User: The target is NADPH-dependent 7-cyano-7-deazaguanine reductase from Epsilonproteobacteria.

Target sequence: MPPKNPSKTQNKPTNKSPIKNAKSTKQSNRYGEKQIQNFTVQKDLELWQNTAPNDYIIKITLPEFCCLCPRSGYPDFATLRLEYIPDKWLVELKAIKLYINSFMSRHISHEASINEIYSTLKSKLKPKWIKLTAEFNPRGNVHTTIEVRSDLVVPKKPKF

Starting minibinder: MYIIEFPSARRARRAARALRRHFARKGSDKYAGSRGRYIVIIEGDLSRRQLRRMVRRRLRRLQ

A model of the two together, with the target as the first chain:
């Protein structure tokens, strides 16, 4: 349920996107004037019910993650590794593939994209445990890995 | 299918080339093409030639 004012008039009014084949329209939110993307998490991220009696870890590798650099628009590529211990819900594999593909038109930083994906999956799956790791493939010799997990503990400074 | 508009044709071409190279290296079921300021990406269980043809057809309609 959208809580407060989920609708914004921030979507750009220059919608010259041609309405061609209904099934082919997808829209991105940023960079450039018009973008067409129709994946929505509420509608399109299909879940199945987990009926298994044991706890187990599901590991999904999504090797084709791509988003666009917020400054240059150049593609950033990563391999995502999702691991979770399901409670009630399982994510359908084609749906999660389409979900991460929807980032191909998103102008978003490495950190923001991975955290958005993590938060969305945690909220929808409500798993007993979840970890998302992204290994970005930059050009050159610098490789960045971002890991977010439901059991990550940030140590407090000791008190004296 | 994804349609992305860029501020310039040059930026769109650069991005589309990077996407095509990445998809080819991964053996992906996607193809990206550009025309003018637009990129179109189509995915499907089709040959690379079939995907390219679909992308080119869609790009012609974006003008």
């Amino acid at each position: 349920m959208p809580p407060k004012n989920p609708s914004k008039t921030q979507n750009k009014p220059t919608n010259k996107s041609p309405i061609k084949n209904a099934k082919s329209t997808k829209q991105s939110n940023r960079y450039g004037e018009k973008q067409i993307q129709n994946f929505t998490v509420q509608k399109d991220l299909e879940l199945w019910q987990n009926t298994a009696p044991n706890d187990y870890i599901i590991k999904i590798t999504l090797p084709e993650f791509c988003c666009l650099c917020p400054r240059s628009g150049y593609p950033d590529f990563a391999t995502l590794r999702l691991e979770y211990i399901p409670d009630k819900w399982l994510v359908e594999l084609k749906a999660i593939k389409l979900y991460i593909n929807s980032f191909m038109s998103r102008h978003i930083s490495h950190e923001a994209s991975i955290n958005e994906i993590y938060s969305t999956l945690k909220s929808k799956l409500k798993p007993k445990w979840i970890k998302l790791t992204a290994e970005f493939n930059p050009r050159g010799n610098v490789h960045t890995t971002i890991e977010v997990r439901s059991d990550l503990v940030v140590p407090k400074k000791p008190k004296f | 299918m994804y349609i992305i508009e860029f501020p310039s044709a040059r930026r769109a071409r650069r991005a589309a080339r990077a996407l095509r190279r990445h998809f080819a290296r991964k053996g992906s079921d996607k193809y990206a093409g550009s025309r003018g300021r637009y990129i179109v990406i189509i995915e499907g269980d089709l040959s690379r030639r079939q995907l390219r043809r679909m992308v080119r057809r869609r790009l012609r309609r974006l003008q």

All structures, and all verdicts on whether binding rises, falls or holds, are computed rather than measured.

What happens with E5->Y in the binder's strand 1 and L62->W in helix 2?

Expert: The variant is a comparable predicted binder, so the starting design remains the template, the best design so far and the basis for the next trial. Binder E5 only grazes target G32 and E33, and L62 has no stable contact. The variant cannot be placed reliably on the target, so what the new rings do is unknown.

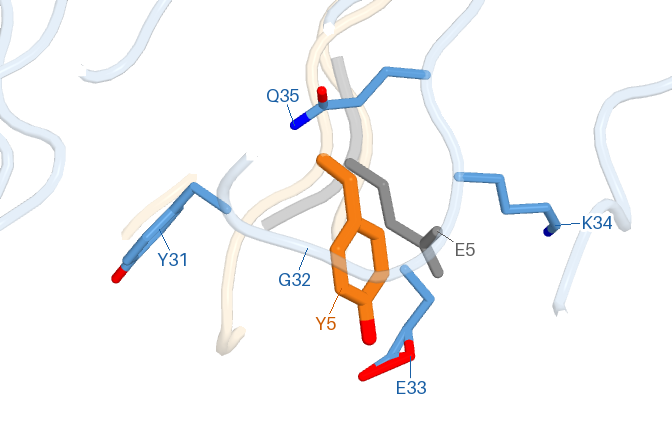
E5->Y, overlaid on the earlier pose near target G32 and E33, with the old side chain gray, the new one orange and target residues blue. Here and below, any dashes link polar atoms that lie close in one sampled model; only those that persist from model to model count as bonds in the text.

User: What about H22->F in helix 1?

Expert: This gives a better predicted binder and becomes the template. Binder H22 rests against target F77, while F22 reaches both F77 and E64. The binder shifts, and its A18 leaves target P75. A less polar ring plausibly makes a more suitable neighbor for the target's phenylalanine.

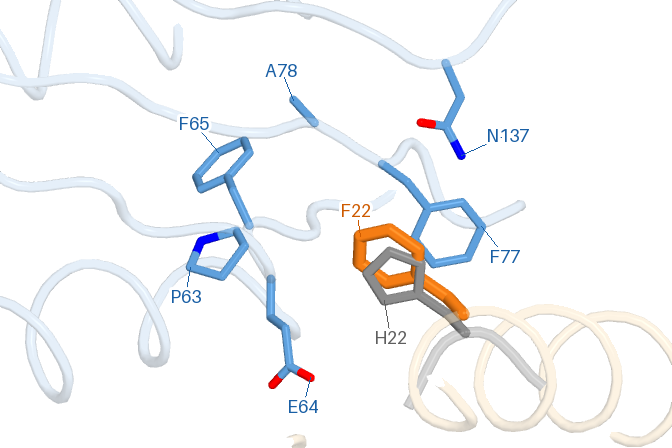
H22->F beside target E64, F65 and F77.

User: And A18->Y in helix 1 with K30->H in strand 2?

Expert: The pair makes a far poorer predicted binder and is dropped. In the template, A18 fits against target Y74 and F77, while K30 forms a salt bridge with target E64 and lies against M104. The variant has no dependable pose. Tyrosine may be too bulky, and a short, mostly neutral histidine may lose the bridge, but the effects cannot be separated.

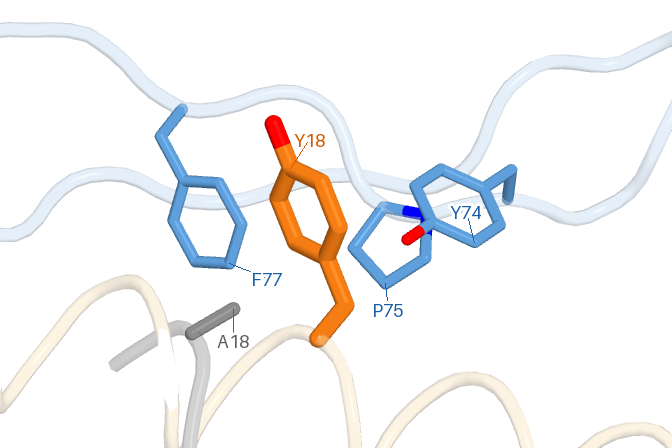
A18->Y with target Y74, P75 and F77.

User: How do M1->G at the N-terminus and Y2->W in strand 1 fare?

Expert: Together they yield a better predicted binder, and both enter the template. The backbone of binder M1 hydrogen-bonds to target Q37, whereas G1 just brushes target I36 in the shifted pose. Binder W2 keeps the tyrosine's contacts with target N101 and M104 but not S102. The broader indole may cover that helix better, though neither mutation is tested alone.

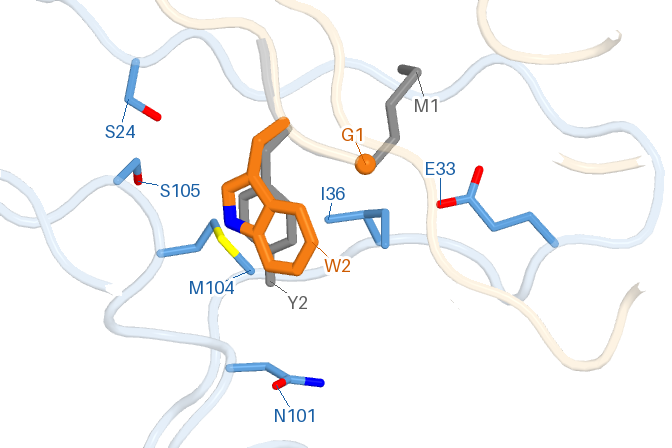
M1->G and Y2->W near target I36, N101 and M104.

User: What comes of G1->V plus F6->Y, in the loop after strand 1?

Expert: It is about as good a predicted binder as the template, so neither is kept. Binder V1 sits more fully against target I36 than glycine does. Where F6 skims target G73, Y6 presses against it and hydrogen-bonds to its backbone. Binder E43 also gains a salt bridge to target K97, but K30 loses a hydrogen bond to target N101, which may offset the gains.

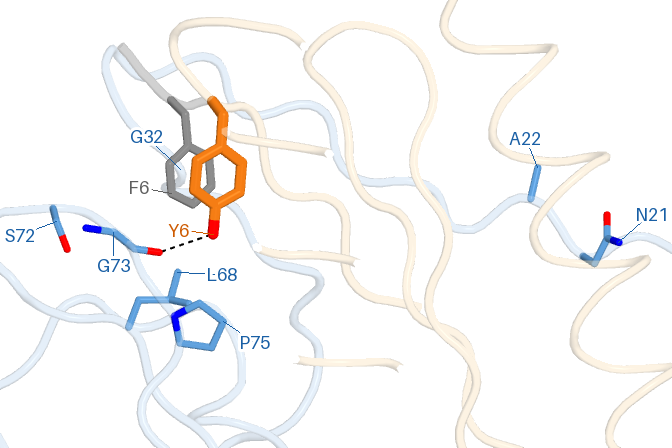
F6->Y near target S72, G73 and P75.

User: What about W2->Y with R58->T in helix 2?

Expert: A poorer predicted binder results, and the template stands. Like W2, binder Y2 touches target N101 and M104, and it adds Q37, S102 and hydrogen bonds to the target backbone. T58 loses the arginine's faint contact with target Q27. The richer contacts at position 2 do not explain the decline, and either mutation could be responsible.

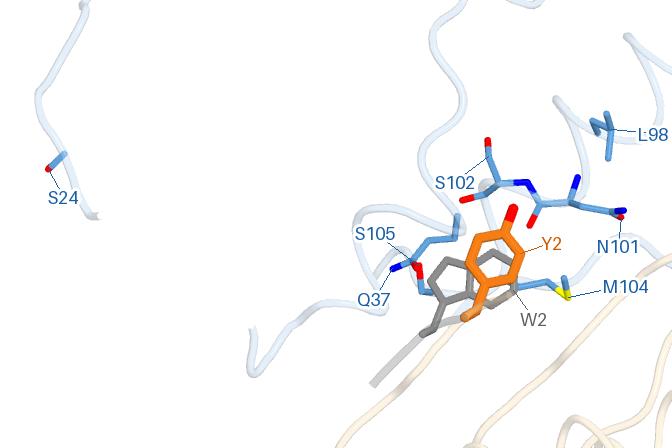
W2->Y among target Q37, N101, S102 and M104.

User: How does G1->K do alongside I4->D in strand 1?

Expert: This is a much poorer predicted binder, and it is set aside. Binder I4 nestles against target L68 and S105, whereas D4 only skims them and H107. Position 1 trades a light touch on target I36 for one on Q37. Putting a charge beside the target's leucine is the likelier cost, although the trial does not isolate it.

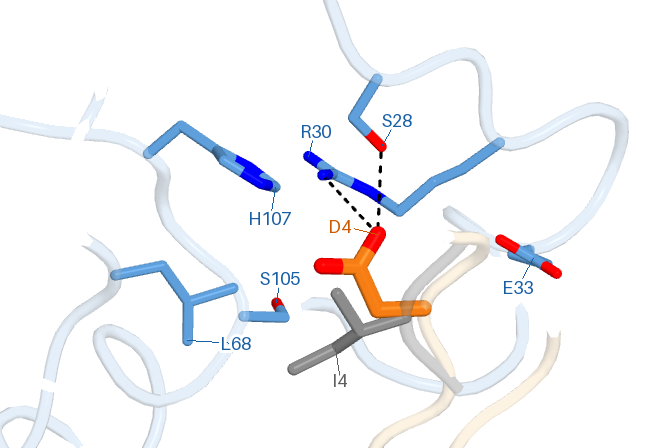
I4->D near target L68, S105 and H107.

User: And R11->W alone, in helix 1?

Expert: That makes a poorer predicted binder, so R11 stays. The arginine hardly reaches target S72, while the tryptophan lies against target Y74 and the binder moves. The contacts offer no clear reason for the loss.

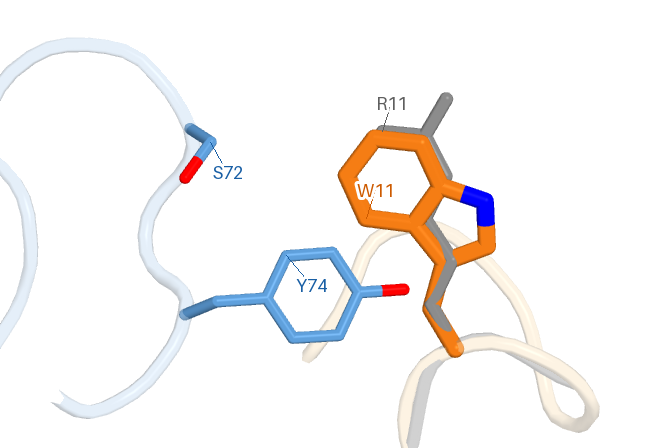
R11->W with target S72 and Y74.

User: What if F6->Y is paired with L19->F in helix 1?

Expert: The combination is a better predicted binder, and both mutations carry forward. Binder Y6 again hydrogen-bonds to the backbone of target G73. L19 touches target P75 and F77, and F19 extends that to C66 and M104. Binder A18 gains target Y74, while K30 loses its hydrogen bond to target N101. Since F6->Y brings no gain alongside G1->V, a ring filling this nonpolar patch is the likelier contributor, though L19->F is not tested alone.

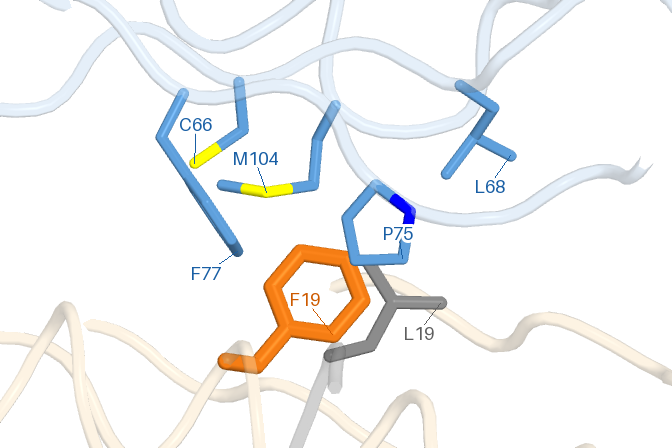
L19->F among target C66, L68, P75, F77 and M104.

User: What do R37->L in a loop and L62->A in helix 2 do?

Expert: They leave a similar predicted binder and are not adopted. Binder position 37 has no lasting contact as arginine or leucine, and A62, unlike L62, lightly touches target Y31 and K34. Some contacts rearrange elsewhere, but both positions seem peripheral.

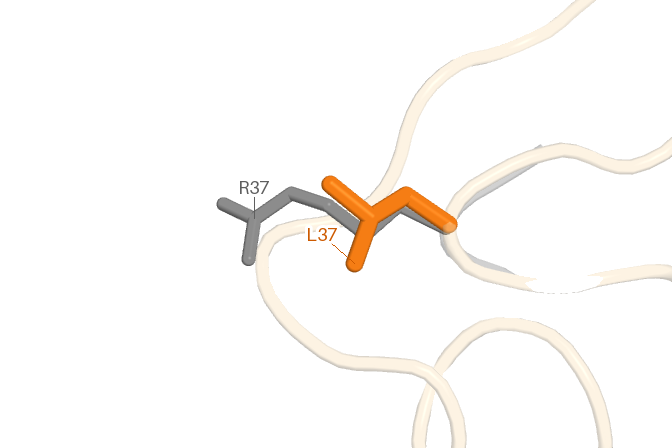
R37->L, with no target residue close enough to draw.

User: Does R58->E in helix 2 change anything?

Expert: The design is neither a better nor a poorer predicted binder, and the template keeps R58. Neither side chain engages the target steadily here, which probably explains why reversing the charge is tolerated.

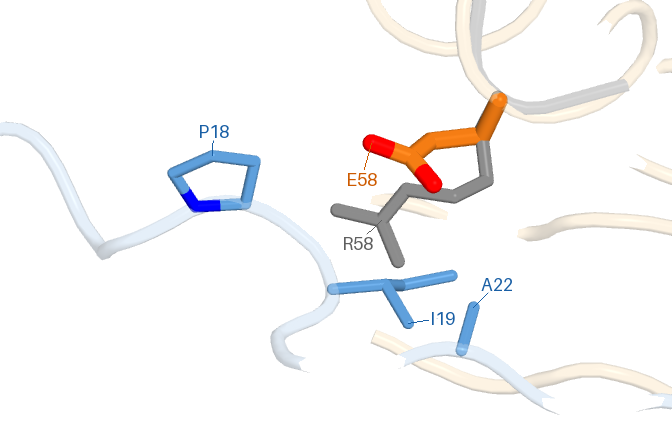
R58->E with target P18, I19 and A22.

User: What about F22->I in helix 1?

Expert: Isoleucine makes a poorer predicted binder, so F22 remains. The ring spans target E64, C66 and F77, while I22 reaches only F77, and binder F23 loses target C66 as the pose moves. Being nonpolar is apparently not enough. Taken with the histidine comparison, this suggests that the site prefers a side chain that is both aromatic and hydrophobic.

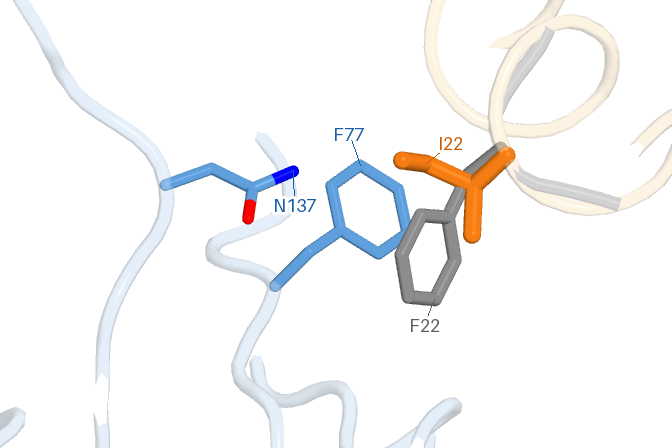
F22->I near target F77 and N137.

User: And F19->Y in helix 1 with R61->P in helix 2?

Expert: This is a roughly equivalent predicted binder, leaving the template unchanged. Binder Y19 holds target P75 and F77 but gives up C66 and M104, and E43 loses its hydrogen bond to target N101. New contacts from binder K26 to target P63, E64 and T79 may compensate. Position 61 has no stable target contact before or after.

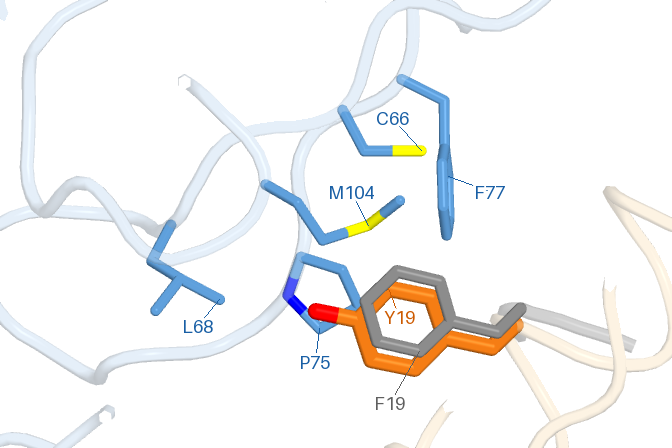
F19->Y among target C66, P75, F77 and M104.

User: How does the loop mutation D29->N turn out?

Expert: It produces a better predicted binder, which becomes the template. Binder D29 forms a salt bridge with target K97 but also sits near the negative charge of target E64. Neutral N29 has no steady partner, so relieving the repulsion seems to outweigh losing the bridge. In the adjusted pose, binder K26 meets target E64, F19 reaches target L68 and W2 hydrogen-bonds to the backbone of target N101, while F23 leaves target C66.

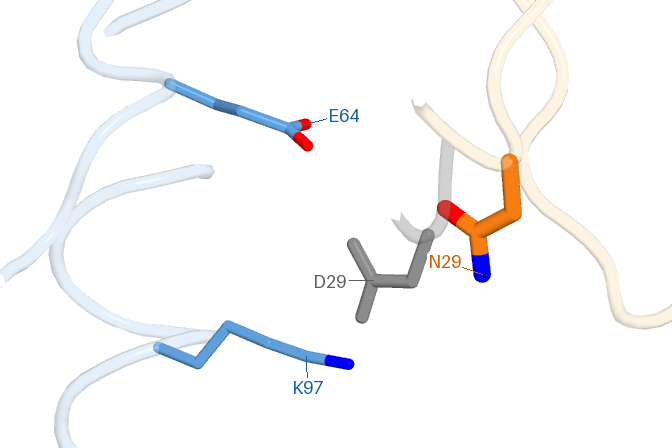
D29->N with target E64 and K97.

User: What about E43->Q in strand 3 and G44->A in the adjoining loop?

Expert: The variant is a poorer predicted binder and is discarded. Binder Q43 keeps the glutamate's hydrogen bond to target N101 but loses its salt bridge to K97, and binder K26 slips off target E64. Position 44 makes no lasting contact either way. The missing charge is a plausible cause, but alanine could also strain a loop that suits glycine.

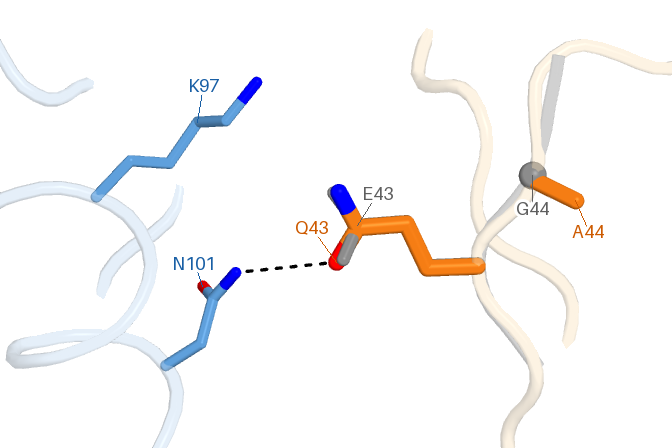
E43->Q and G44->A with target K97 and N101.

User: What happens with F19->K in helix 1?

Expert: Lysine makes a far poorer predicted binder, and F19 is retained. The phenylalanine lies among target C66, L68, P75, F77 and M104, while the variant cannot be positioned with confidence. Burying a charge in such nonpolar surroundings is probably very costly.

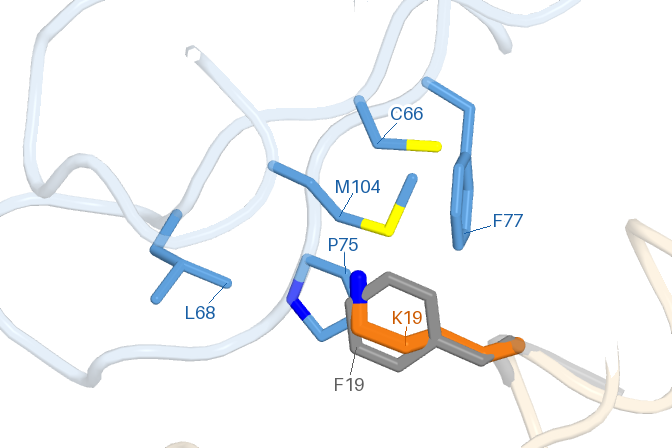
F19->K, overlaid on the earlier pose among target C66, L68, P75, F77 and M104.

User: And K26->Q, also in helix 1?

Expert: As a predicted binder it is on a par with the template, which keeps K26. The lysine lies along target P63 and E64. Glutamine still touches E64 and hydrogen-bonds to the P63 backbone, while binder W2 gains a hydrogen bond to target Q37. A positive charge appears dispensable here.

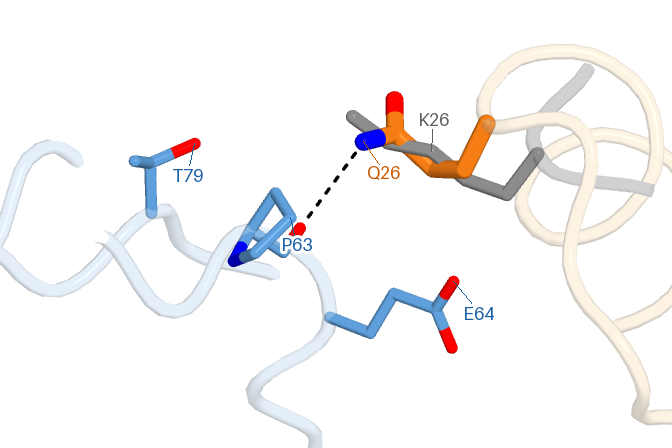
K26->Q near target P63, E64 and T79.

User: What do W2->T in strand 1 and K30->Q in strand 2 give?

Expert: They give a much poorer predicted binder, and neither is kept. Binder W2 covers target N101 and M104 and bonds to the N101 backbone, whereas the small T2 merely grazes target S105. Binder K30 has a salt bridge to target E64 and leans on M104, but Q30 scarcely reaches either. Binder F19 also loses target L68. Both mutations remove contacts, so either or both may account for the drop.

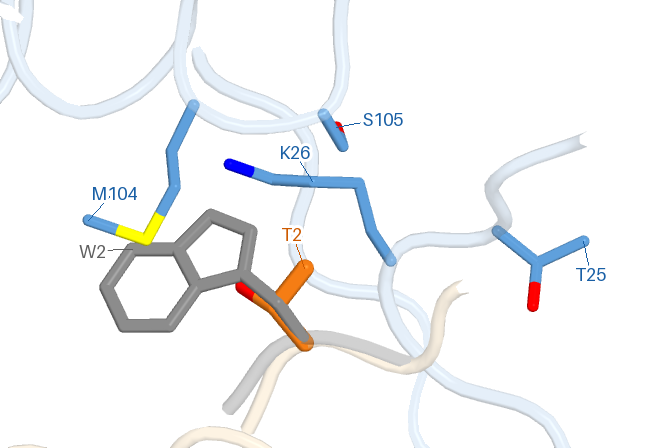
W2->T near target M104 and S105.

User: Which design is best overall, and what does this target want from a binder?

Expert: The best carries M1->G, Y2->W, F6->Y, L19->F, H22->F and D29->N. It is a far better predicted binder than the start, with a confidently modelled interface.

Final sequence: GWIIEYPSARRARRAARAFRRFFARKGSNKYAGSRGRYIVIIEGDLSRRQLRRMVRRRLRRLQ

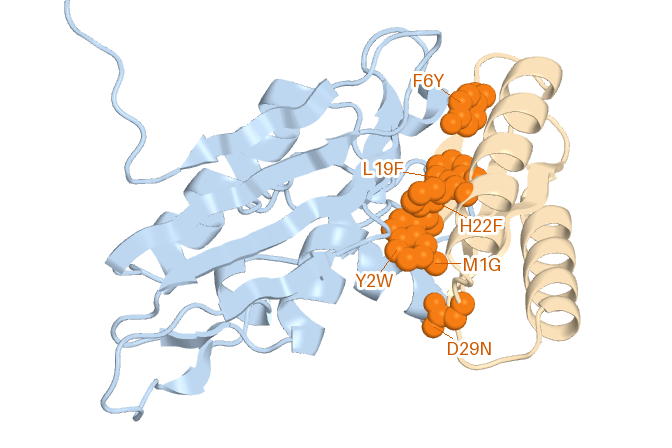
The final complex, with the target pale blue, the binder pale orange and side chains that differ from the start as orange spheres.

The predictions favor an aromatic core on binder helix 1, with F19 in the target patch of C66, L68, P75, F77 and M104, and F22 against target E64, C66 and F77. Tyrosine appears tolerable at 19. On strand 1, they favor designs with a large ring, W2, over target N101 and M104 and a nonpolar I4 against target L68, though that evidence comes from paired mutations.

Around this core, the favored design pairs binder K30 with target E64 and binder E43 with target K97, keeps A18 small and bonds Y6 to the backbone of target G73. None of those is tested alone. Single mutations support a neutral residue at binder position 29 and show some freedom at 26 and 58.

The predictions argue against lysine at binder position 19, isoleucine or histidine at 22, tryptophan at 11 and an acid at 29 beside target E64. Less certainly, they discourage a charge at 4, bulk at 18, a small residue at 2 and removing the charge at 30 or 43.